Nanobody mutants against 7,8-dihydroneopterin aldolase

Target, 7,8-dihydroneopterin aldolase: MTQGRLVLQGLVFHAYHGHCPEEAVLGGRFVVDVEMRLSLAEIQDDLSRTVDYAQVYERVRQEVTGQRRRLIETLADQIAERLWQSYPQLEALTVRVHKPHAPLPGLFEDVYVEVDRRRAVSRAEAS

Starting nanobody, numbered sequentially along the chain: EVQLVESGGGLVQPGGSLRLSCAASGRTSSFHEMGWFRQAPGQEREFVALIGLRDGEADYSDSAKGRFTISRDNAKNTVYLQMNSLKPEDTGVYFCAALTFGPNPKAYWGQGTQVTVSS

Folding the sequences together gives this model.
């Protein structure tokens, strides 16, 4: 059985998330990573037998550019939940939402949250 | 006292180019991001481009990507928007904006400069 990862890395958006009213007006840079673990067995070069990454991108875009969230934790959780429900064949899912221009006074490379989903058995147990 | 002053707007034919400038003055040391927004008559103000002043990373709206370039000159406290391949739908008032860092970030806006793309 071929196990694999389908990764959308570094999806850049301008969006308006943040608790501060000024962030809701100017927006800022948000970067999303999606890492999906799934079986690649029996794909047979058939898009309907795998996860369509163009569709994944569009679902992520809709969540990021849709309802404004005060917290990136909430945004990351909502992206993860939507993808998790949309692709039951996923064995695991990691979503990272980065806010590299978070308005902090110090020097730093990045600020992000990471959320995970995993199926241990069907939908009966979570890890 | 913070001021943002835009310049470089004007009338241009479709396919032409313009370069907008935004000079910042006053207490600018807390600026975190600067960028450009535009507003056509009867429309909501929309994002065009934004640049992080710490990392120089630029972000663009879908309509600007590939045609517009934002850049900065930190020594002059100035950001620029190079606009190429202009289309009539780019017509509007272009506003410079800045966001500060801190627990209560502040937004500052310029007065705007008119860009008109018409034959």
């Amino acid at each position: 059985m071929t196990q694999g990862r389908l990764v959308l890395q570094g999806l850049v958006f301008h969006a308006y998330h943040g608790h501060c009213p000024e962030e809701a007006v100017l927006g800022g840079r948000f970067v999303v990573d999606v890492e999906m673990r799934l079986s690649l067995a029996e794909i047979q070069d058939d898009l309907s037998r795998t996860v369509d990454y163009a569709q994944v991108y569009e679902r992520v875009r809709q969540e990021v550019t849709g309802q404004r969230r005060r917290l990136i934790e909430t945004l990351a959780d909502q992206i993860a939940e939507r993808l998790w429900q949309s692709y039951p064949q996923l064995e695991a899912l990691t979503v990272r939402v980065h806010k590299p221009h978070a308005p902090l006074p110090g020097l730093f490379e990045d600020v992000y949250v990471e959320v995970d989903r995993r199926r241990a058995v069907s939908r009966a147990e979570a890890s | 006292e913070v001021q943002l002053v835009e310049s470089g707007g004007g009338l241009v034919q479709p396919g032409g180019s313009l370069r907008l400038s935004c000079a910042a003055s006053g207490r600018t040391s807390s600026f975190h991001e600067m960028g450009w927004f535009r507003q056509a008559p009867g429309q909501e103000r929309e994002f065009v481009a934004l640049i992080g002043l710490r990392d120089g990373e630029a972000d663009y709206s879908d309509s600007a990507k590939g045609r517009f370039t934002i850049s900065r000159d930190n020594a002059k406290n100035t950001v620029y928007l190079q606009m190429n391949s202009l289309k009539p739908e780019d017509t509007g008032v272009y506003f410079c904006a800045a966001l500060t860092f801190g627990p209560n970030p502040k937004a500052y806006w310029g007065q705007g400069t008119q860009v008109t793309v018409s034959s």

All structures and binding outcomes here are computed predictions, and experiments might show something different.

1. Problem: Which tag fits the predicted binding of the His32→Lys, Pro105→Arg mutant: better, worse or tie? Solution: Worse than the starting nanobody, which remains the reference. The mutations add long, positively charged side chains to CDR1 and CDR3. Neither design can be placed reliably on the target, so no contacts explain the decline.

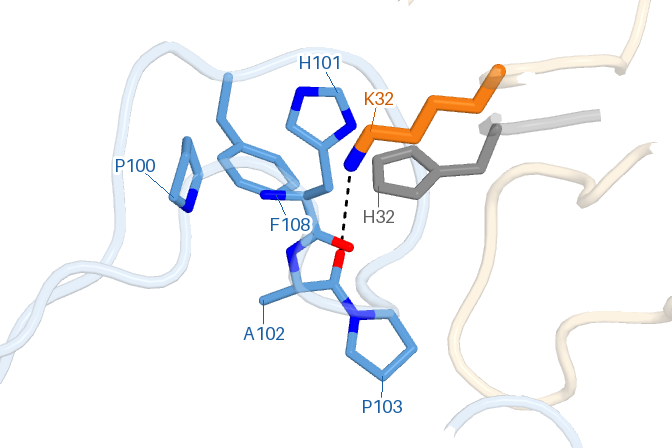
His32→Lys, with the old side chain gray, the new one orange, and target residues including His101, Pro103 and Phe108 blue. The close-ups each come from a single predicted structure, whose polar contacts are dashed; the text counts only contacts that most of the models share.

2. Problem: Is Glu33→His predicted to make this binder stickier to the target? Solution: No, less sticky, and the reference stands. A negative charge in CDR1 gives way to a mostly neutral ring. The binding geometry is uncertain both before and after, leaving the cause open.

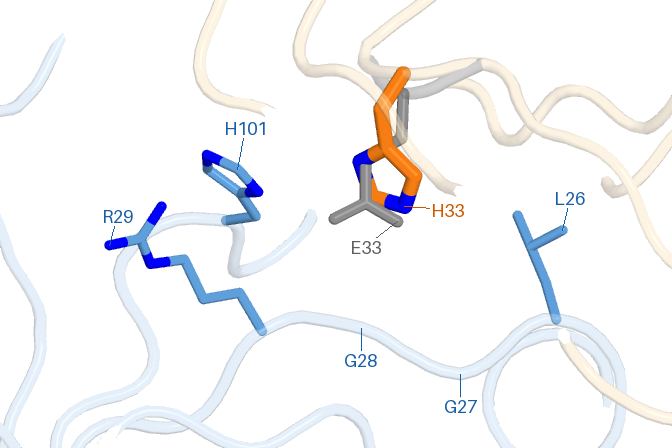
Glu33→His with target Leu26, Gly27, Arg29 and His101.

3. Problem: Is modelled binding worse or better with Arg54→Val and Pro105→Leu? Solution: Neither; it is about unchanged, and the pair is not kept. Branched hydrocarbon side chains enter CDR2 and CDR3, but the nanobody still has no well-defined position on the target.

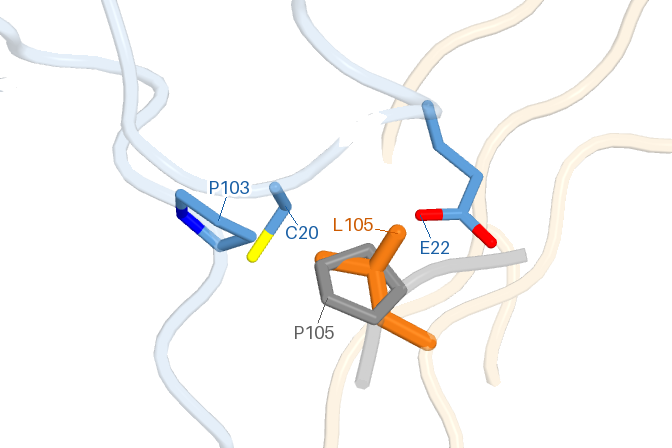
Pro105→Leu with target Cys20, Glu22 and Pro103.

4. Problem: Should I expect Leu99→His and Pro105→Val to boost binding? Solution: No, expect little change. CDR3 becomes more polar at one position and loses proline's backbone restraint at the other. No dependable picture of the complex emerges, and the starting design is still the reference.

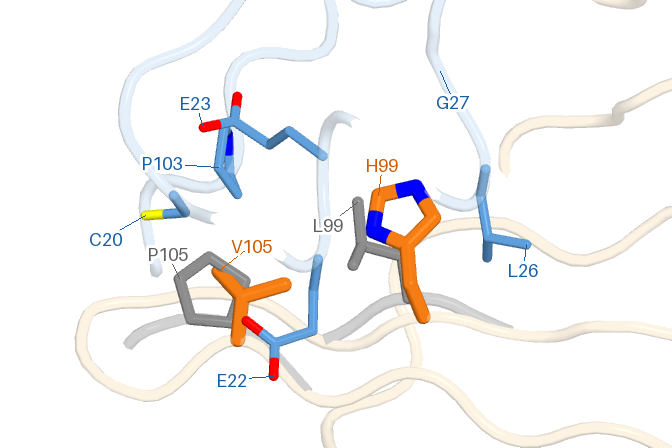
Leu99→His and Pro105→Val with target Cys20, Glu22, Glu23, Leu26 and Pro103.

5. Problem: What is the verdict on Gly52→Leu: tighter, looser or the same binding? Solution: Tighter, by prediction. The nanobody now takes a credible position on the target, with Leu52 in CDR2 resting against target His101. Glycine has no side chain to offer that ring, so leucine plausibly supplies missing contact surface and may also steady the loop. This mutant becomes the reference.

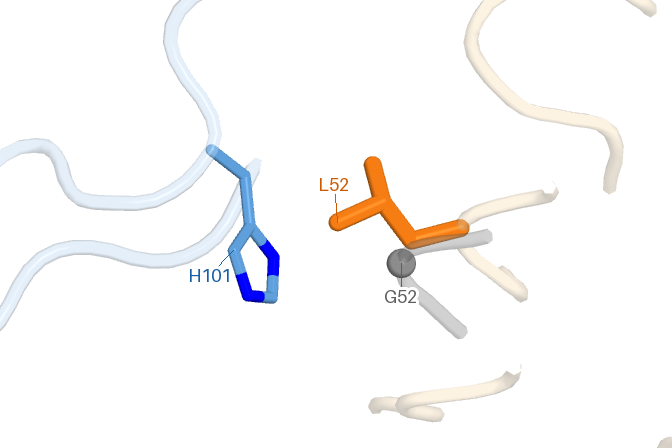
Gly52→Leu with target His101.

6. Problem: Do Glu57→Leu and Ala107→Arg do anything to binding at all? Solution: Yes, they are predicted to weaken it greatly. In the reference, binder Glu57 forms a salt bridge with target Arg29, and the backbone of binder Ala107 hydrogen-bonds to target Glu22. The mutant can no longer be placed with confidence. Leucine cannot form the salt bridge, and arginine may crowd CDR3, but either or both could be responsible. Neither is kept.

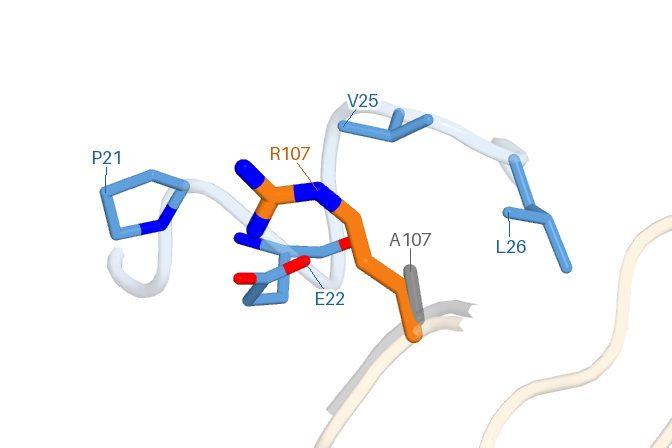
Ala107→Arg, overlaid on the reference pose, with target Pro21, Glu22, Val25 and Leu26.

7. Problem: Which tag suits the His32→Tyr, Phe101→Ala mutant: better, worse or tie? Solution: A predicted tie, so the reference stays. Like the histidine, binder Tyr32 touches target His101 and Pro103 and hydrogen-bonds to the His101 backbone, and it adds both kinds of contact with target Ala102. Binder Ala101, however, only grazes target Pro103, Leu104 and Pro105, which the phenylalanine lies against. The backbone bond from binder Ala58 to target Arg29 also disappears. Gains and losses may simply cancel.

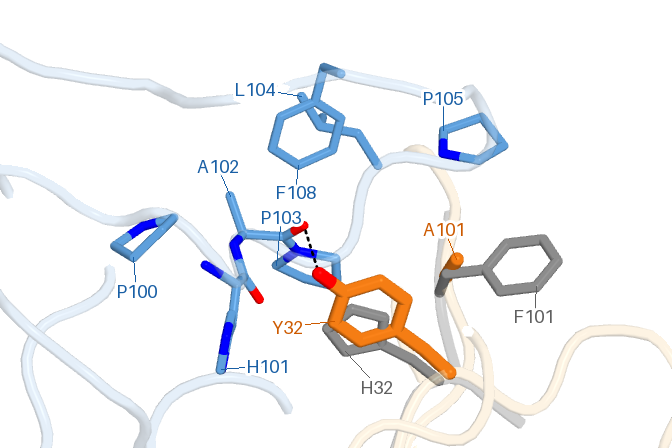
His32→Tyr and Phe101→Ala with target Pro100 through Pro105 and Phe108.

8. Problem: Does Ala107→Asn make this binder stickier to the target? Solution: No, far less sticky in the prediction, so alanine stays. The reference has a backbone hydrogen bond from this position to target Glu22, whereas the mutant has no reliable bound arrangement. Asparagine has the same backbone groups, so its larger, polar side chain probably prevents the close approach that the bond needs. The same reading would fit arginine in mutant 6.

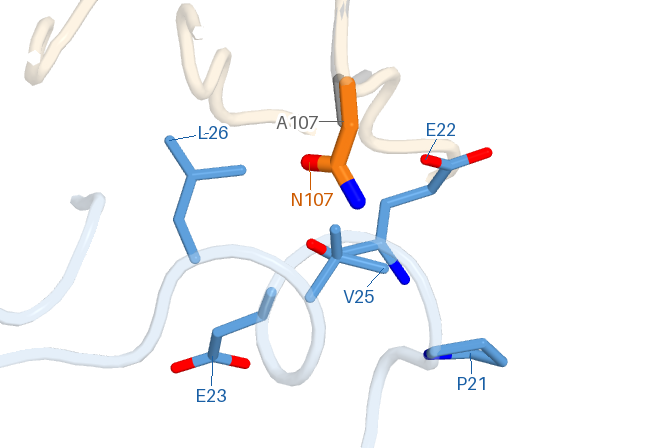
Ala107→Asn, overlaid on the reference pose, with target Pro21, Glu22, Glu23, Val25 and Leu26.

9. Problem: Is predicted binding worse or better with Glu57→Asp and Phe101→Ala? Solution: Better. Binder Asp57, one carbon shorter than glutamate, keeps the salt bridge to target Arg29 and now also touches and hydrogen-bonds to target His101. Binder Ala101 retains contact with target Pro103 and Pro105 but gives up Leu104. The new contacts suggest that the shorter acid fits well, although neither mutation is tested alone. Both enter the reference.

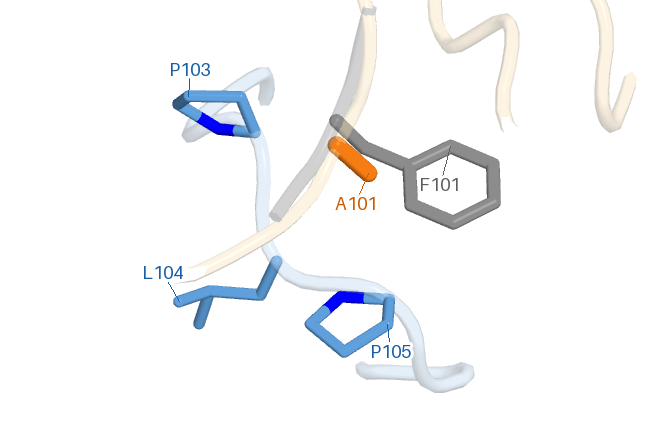
Phe101→Ala with target Pro103, Leu104 and Pro105.

10. Problem: Should I expect Glu33→Lys and Pro105→Ile to boost binding? Solution: Yes, a boost is predicted. Binder Glu33 only brushes target Leu26, Gly27 and His101, while Lys33 hydrogen-bonds to the Gly27 backbone, as suits an amine facing a carbonyl oxygen. Binder Ile105 keeps proline's contacts with target Cys20 and Pro103 and also reaches Glu23. Either mutation could contribute, and the pair is carried forward in the new reference.

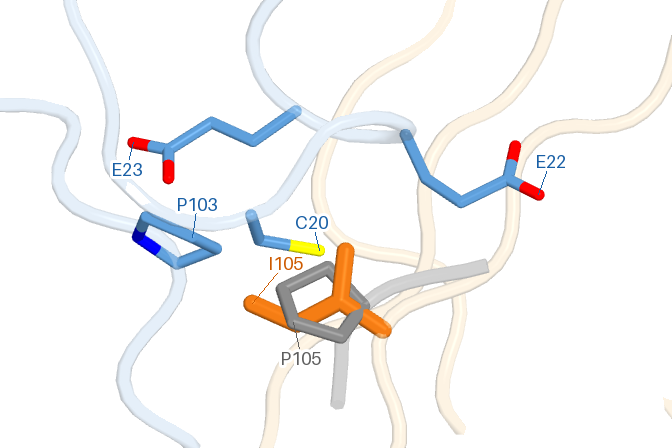
Pro105→Ile with target Cys20, Glu22, Glu23 and Pro103.

11. Problem: What is the verdict on Lys33→Arg: tighter, looser or the same binding? Solution: About the same, as modelled. Arginine preserves the bond to the target's Gly27 backbone and adds one to the His101 backbone. Binder His32 moves its own bond from target His101 to Ala102 while settling against His101, and binder Arg54 loses its bond to target Phe108. The contacts seem to be redistributed without net benefit, and the reference keeps lysine.

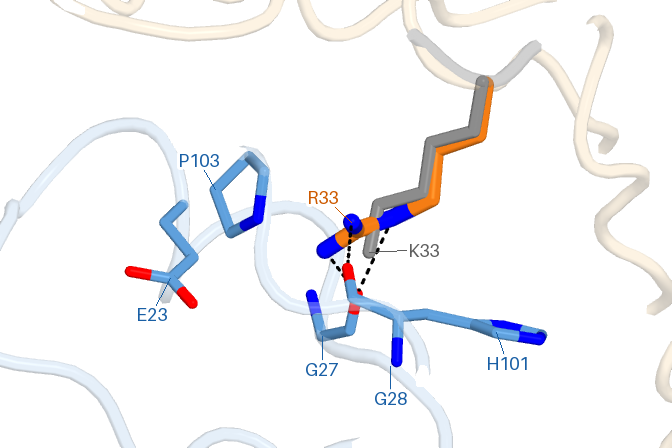
Lys33→Arg with target Glu23, Gly27, Gly28, His101 and Pro103.

12. Problem: Do Leu99→Lys and Ile105→Leu affect binding at all? Solution: Yes, they sharply weaken predicted binding and are dropped. In the reference, binder Leu99 lies against target Glu22 and Glu23, and binder Ile105 against target Cys20, Glu23 and Pro103. The mutant has no trustworthy pose. Lysine might seem a natural partner for two glutamates, but this spot may depend on snug nonpolar packing, where burying a charge is costly. The changed branching at position 105 could matter too.

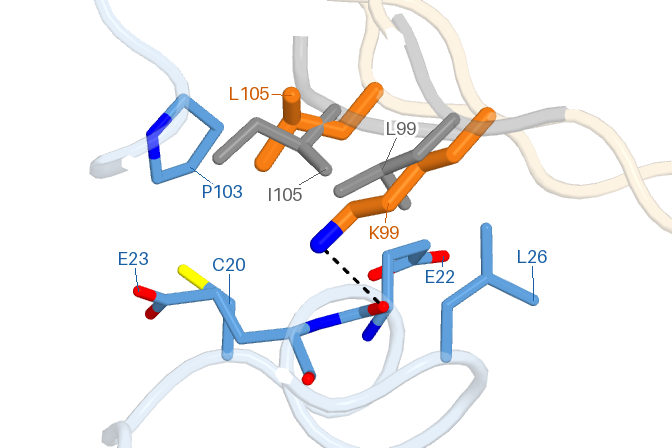
Leu99→Lys and Ile105→Leu with target Cys20, Glu22, Glu23, Leu26 and Pro103.

13. Problem: How should the Arg54→Gly, Ile105→Gly mutant be tagged: better, worse or tie? Solution: Worse, by a large predicted margin. Binder position 54 loses its hydrogen bond to the target's Phe108 backbone and merely skims Leu107. Binder position 105 trades its packing for faint contact with target Cys20 and Glu22. Elsewhere, binder Leu99 parts from target Glu23 and binder Ala107 loses its bond to Glu22, though binder Asp59 gains one to target His101. Two glycines probably both remove contact surface and loosen the loops. The reference is unchanged.

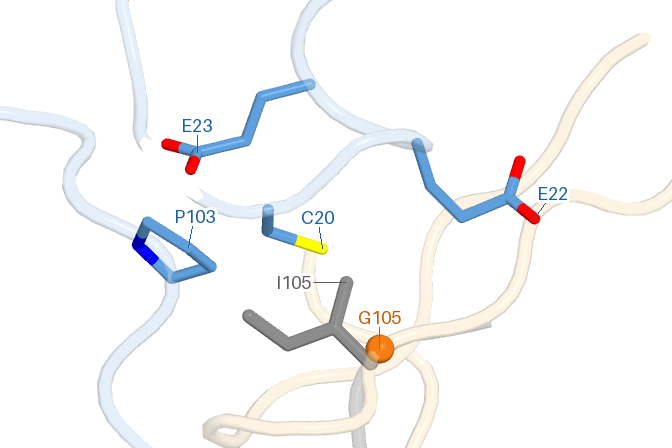
Ile105→Gly with target Cys20, Glu22, Glu23 and Pro103.

14. Problem: Do His32→Asn and Ile105→Tyr make this binder stickier? Solution: No, it is computed to be less sticky, and the reference holds. Binder Asn32 still touches target Pro103 but lacks histidine's bond to the His101 backbone, and binder Lys33 switches its bond from target Gly27 to His101. Tyr105 meets the same target residues as isoleucine. Packing is lost between binder Ala107 and target Glu22, and target Leu26 exchanges binder Trp109 for Leu50. The shorter asparagine or the bulkier tyrosine may be shifting the fit.

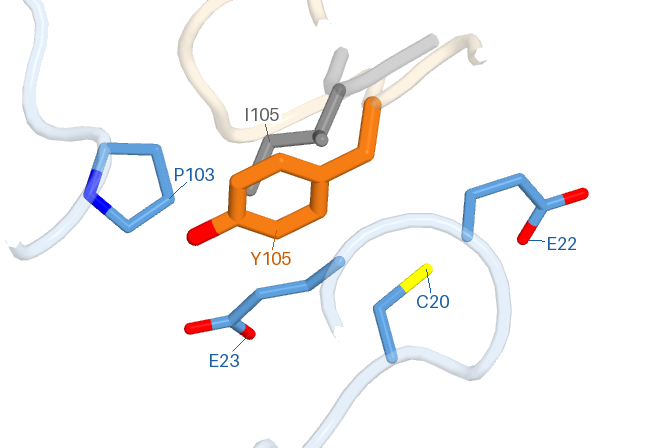
Ile105→Tyr with target Cys20, Glu22, Glu23 and Pro103.

15. Problem: Is binding expected to be worse or better with His32→Phe? Solution: Neither; it is essentially unchanged, and histidine stays. Phenylalanine cannot make the hydrogen bond to the target's His101 backbone, but it keeps the Pro103 contact and spreads across His101 and Ala102. Broader ring packing appears to make up for the missing bond.

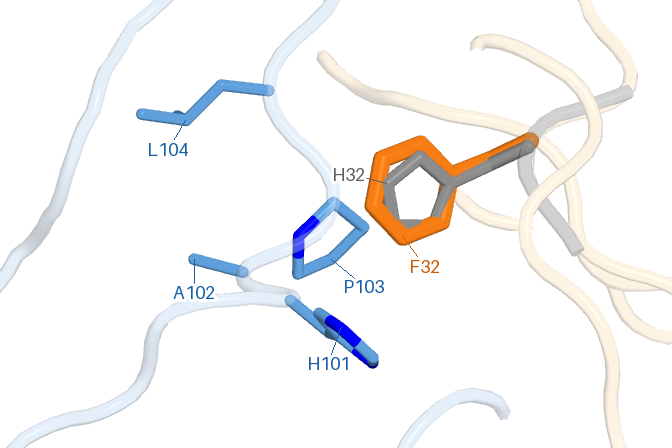
His32→Phe with target His101, Ala102, Pro103 and Leu104.

16. Problem: Should I expect Arg54→Met and Asp59→Glu to boost binding? Solution: No, expect a decline. Binder Met54 leans on target Gly106 and Leu107 but cannot reproduce arginine's bond to the Phe108 backbone. Binder Glu59 keeps aspartate's packing and salt bridge with target Arg29. Binder Ala107 loses its bond to target Glu22 while gaining contact with Val25, and target Leu26 loses binder Trp109 while gaining Lys33. The lost hydrogen bonds may outweigh the new packing, though the two mutations cannot be judged separately. Neither is kept.

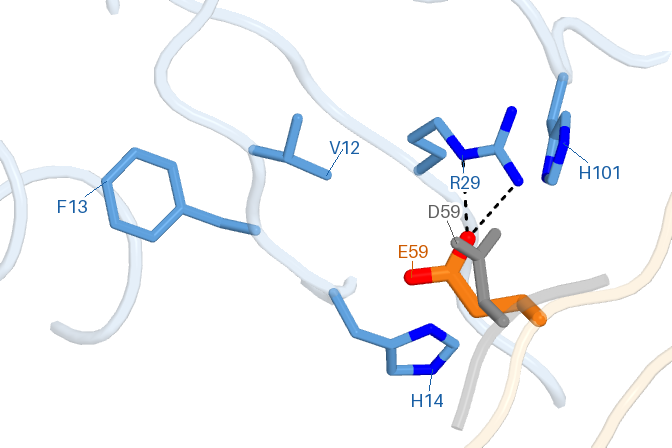
Asp59→Glu with target Val12, Phe13, His14, Arg29 and His101.

The best design overall is mutant 10: EVQLVESGGGLVQPGGSLRLSCAASGRTSSFHKMGWFRQAPGQEREFVALILLRDGDADYSDSAKGRFTISRDNAKNTVYLQMNSLKPEDTGVYFCAALTAGPNIKAYWGQGTQVTVSS

It carries Glu33→Lys, Gly52→Leu, Glu57→Asp, Phe101→Ala and Pro105→Ile. It is predicted to bind far better than the starting nanobody, with moderate confidence in the modelled interface.

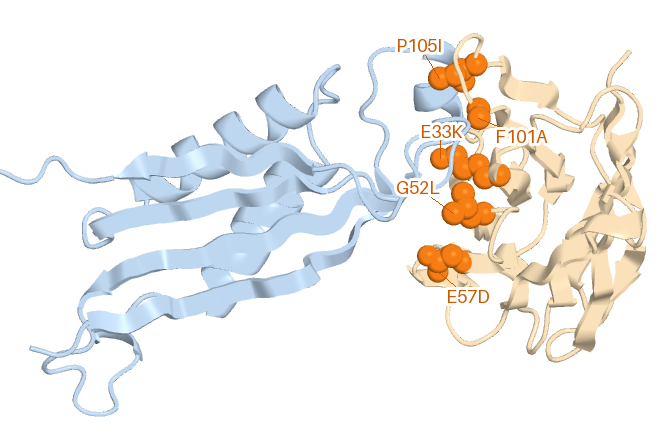
The whole final complex, with the target pale blue, the binder pale orange and the side chains that differ from the start as orange spheres.

The predictions favor a binder that holds both the target's stretch from Cys20 to Arg29 and its loop from His101 to Phe108. In CDR2, that means leucine at 52 against target His101, short acids at 57 and 59 paired with target Arg29, and arginine at 54 reaching the target's Phe108 backbone. In CDR1, position 32 suits a ring, with histidine and phenylalanine about equal, and position 33 suits lysine or arginine as a hydrogen-bond donor to the target's Gly27 backbone.

In CDR3, the predictions favor nonpolar Leu99 and Ile105 around target Glu23 and a small alanine at 107 beside target Glu22, while alanine suffices at 101. Binder Phe37, Ala97 and Trp109 cover target Leu26, and binder Phe47 meets target His14, though none of these is varied. The clearest things to avoid are glycine at binder position 52 and a larger side chain at 107. Paired mutations also caution, less specifically, against lysine at 99, glycine or tyrosine at 105, and giving up the acid at 57 or the arginine at 54.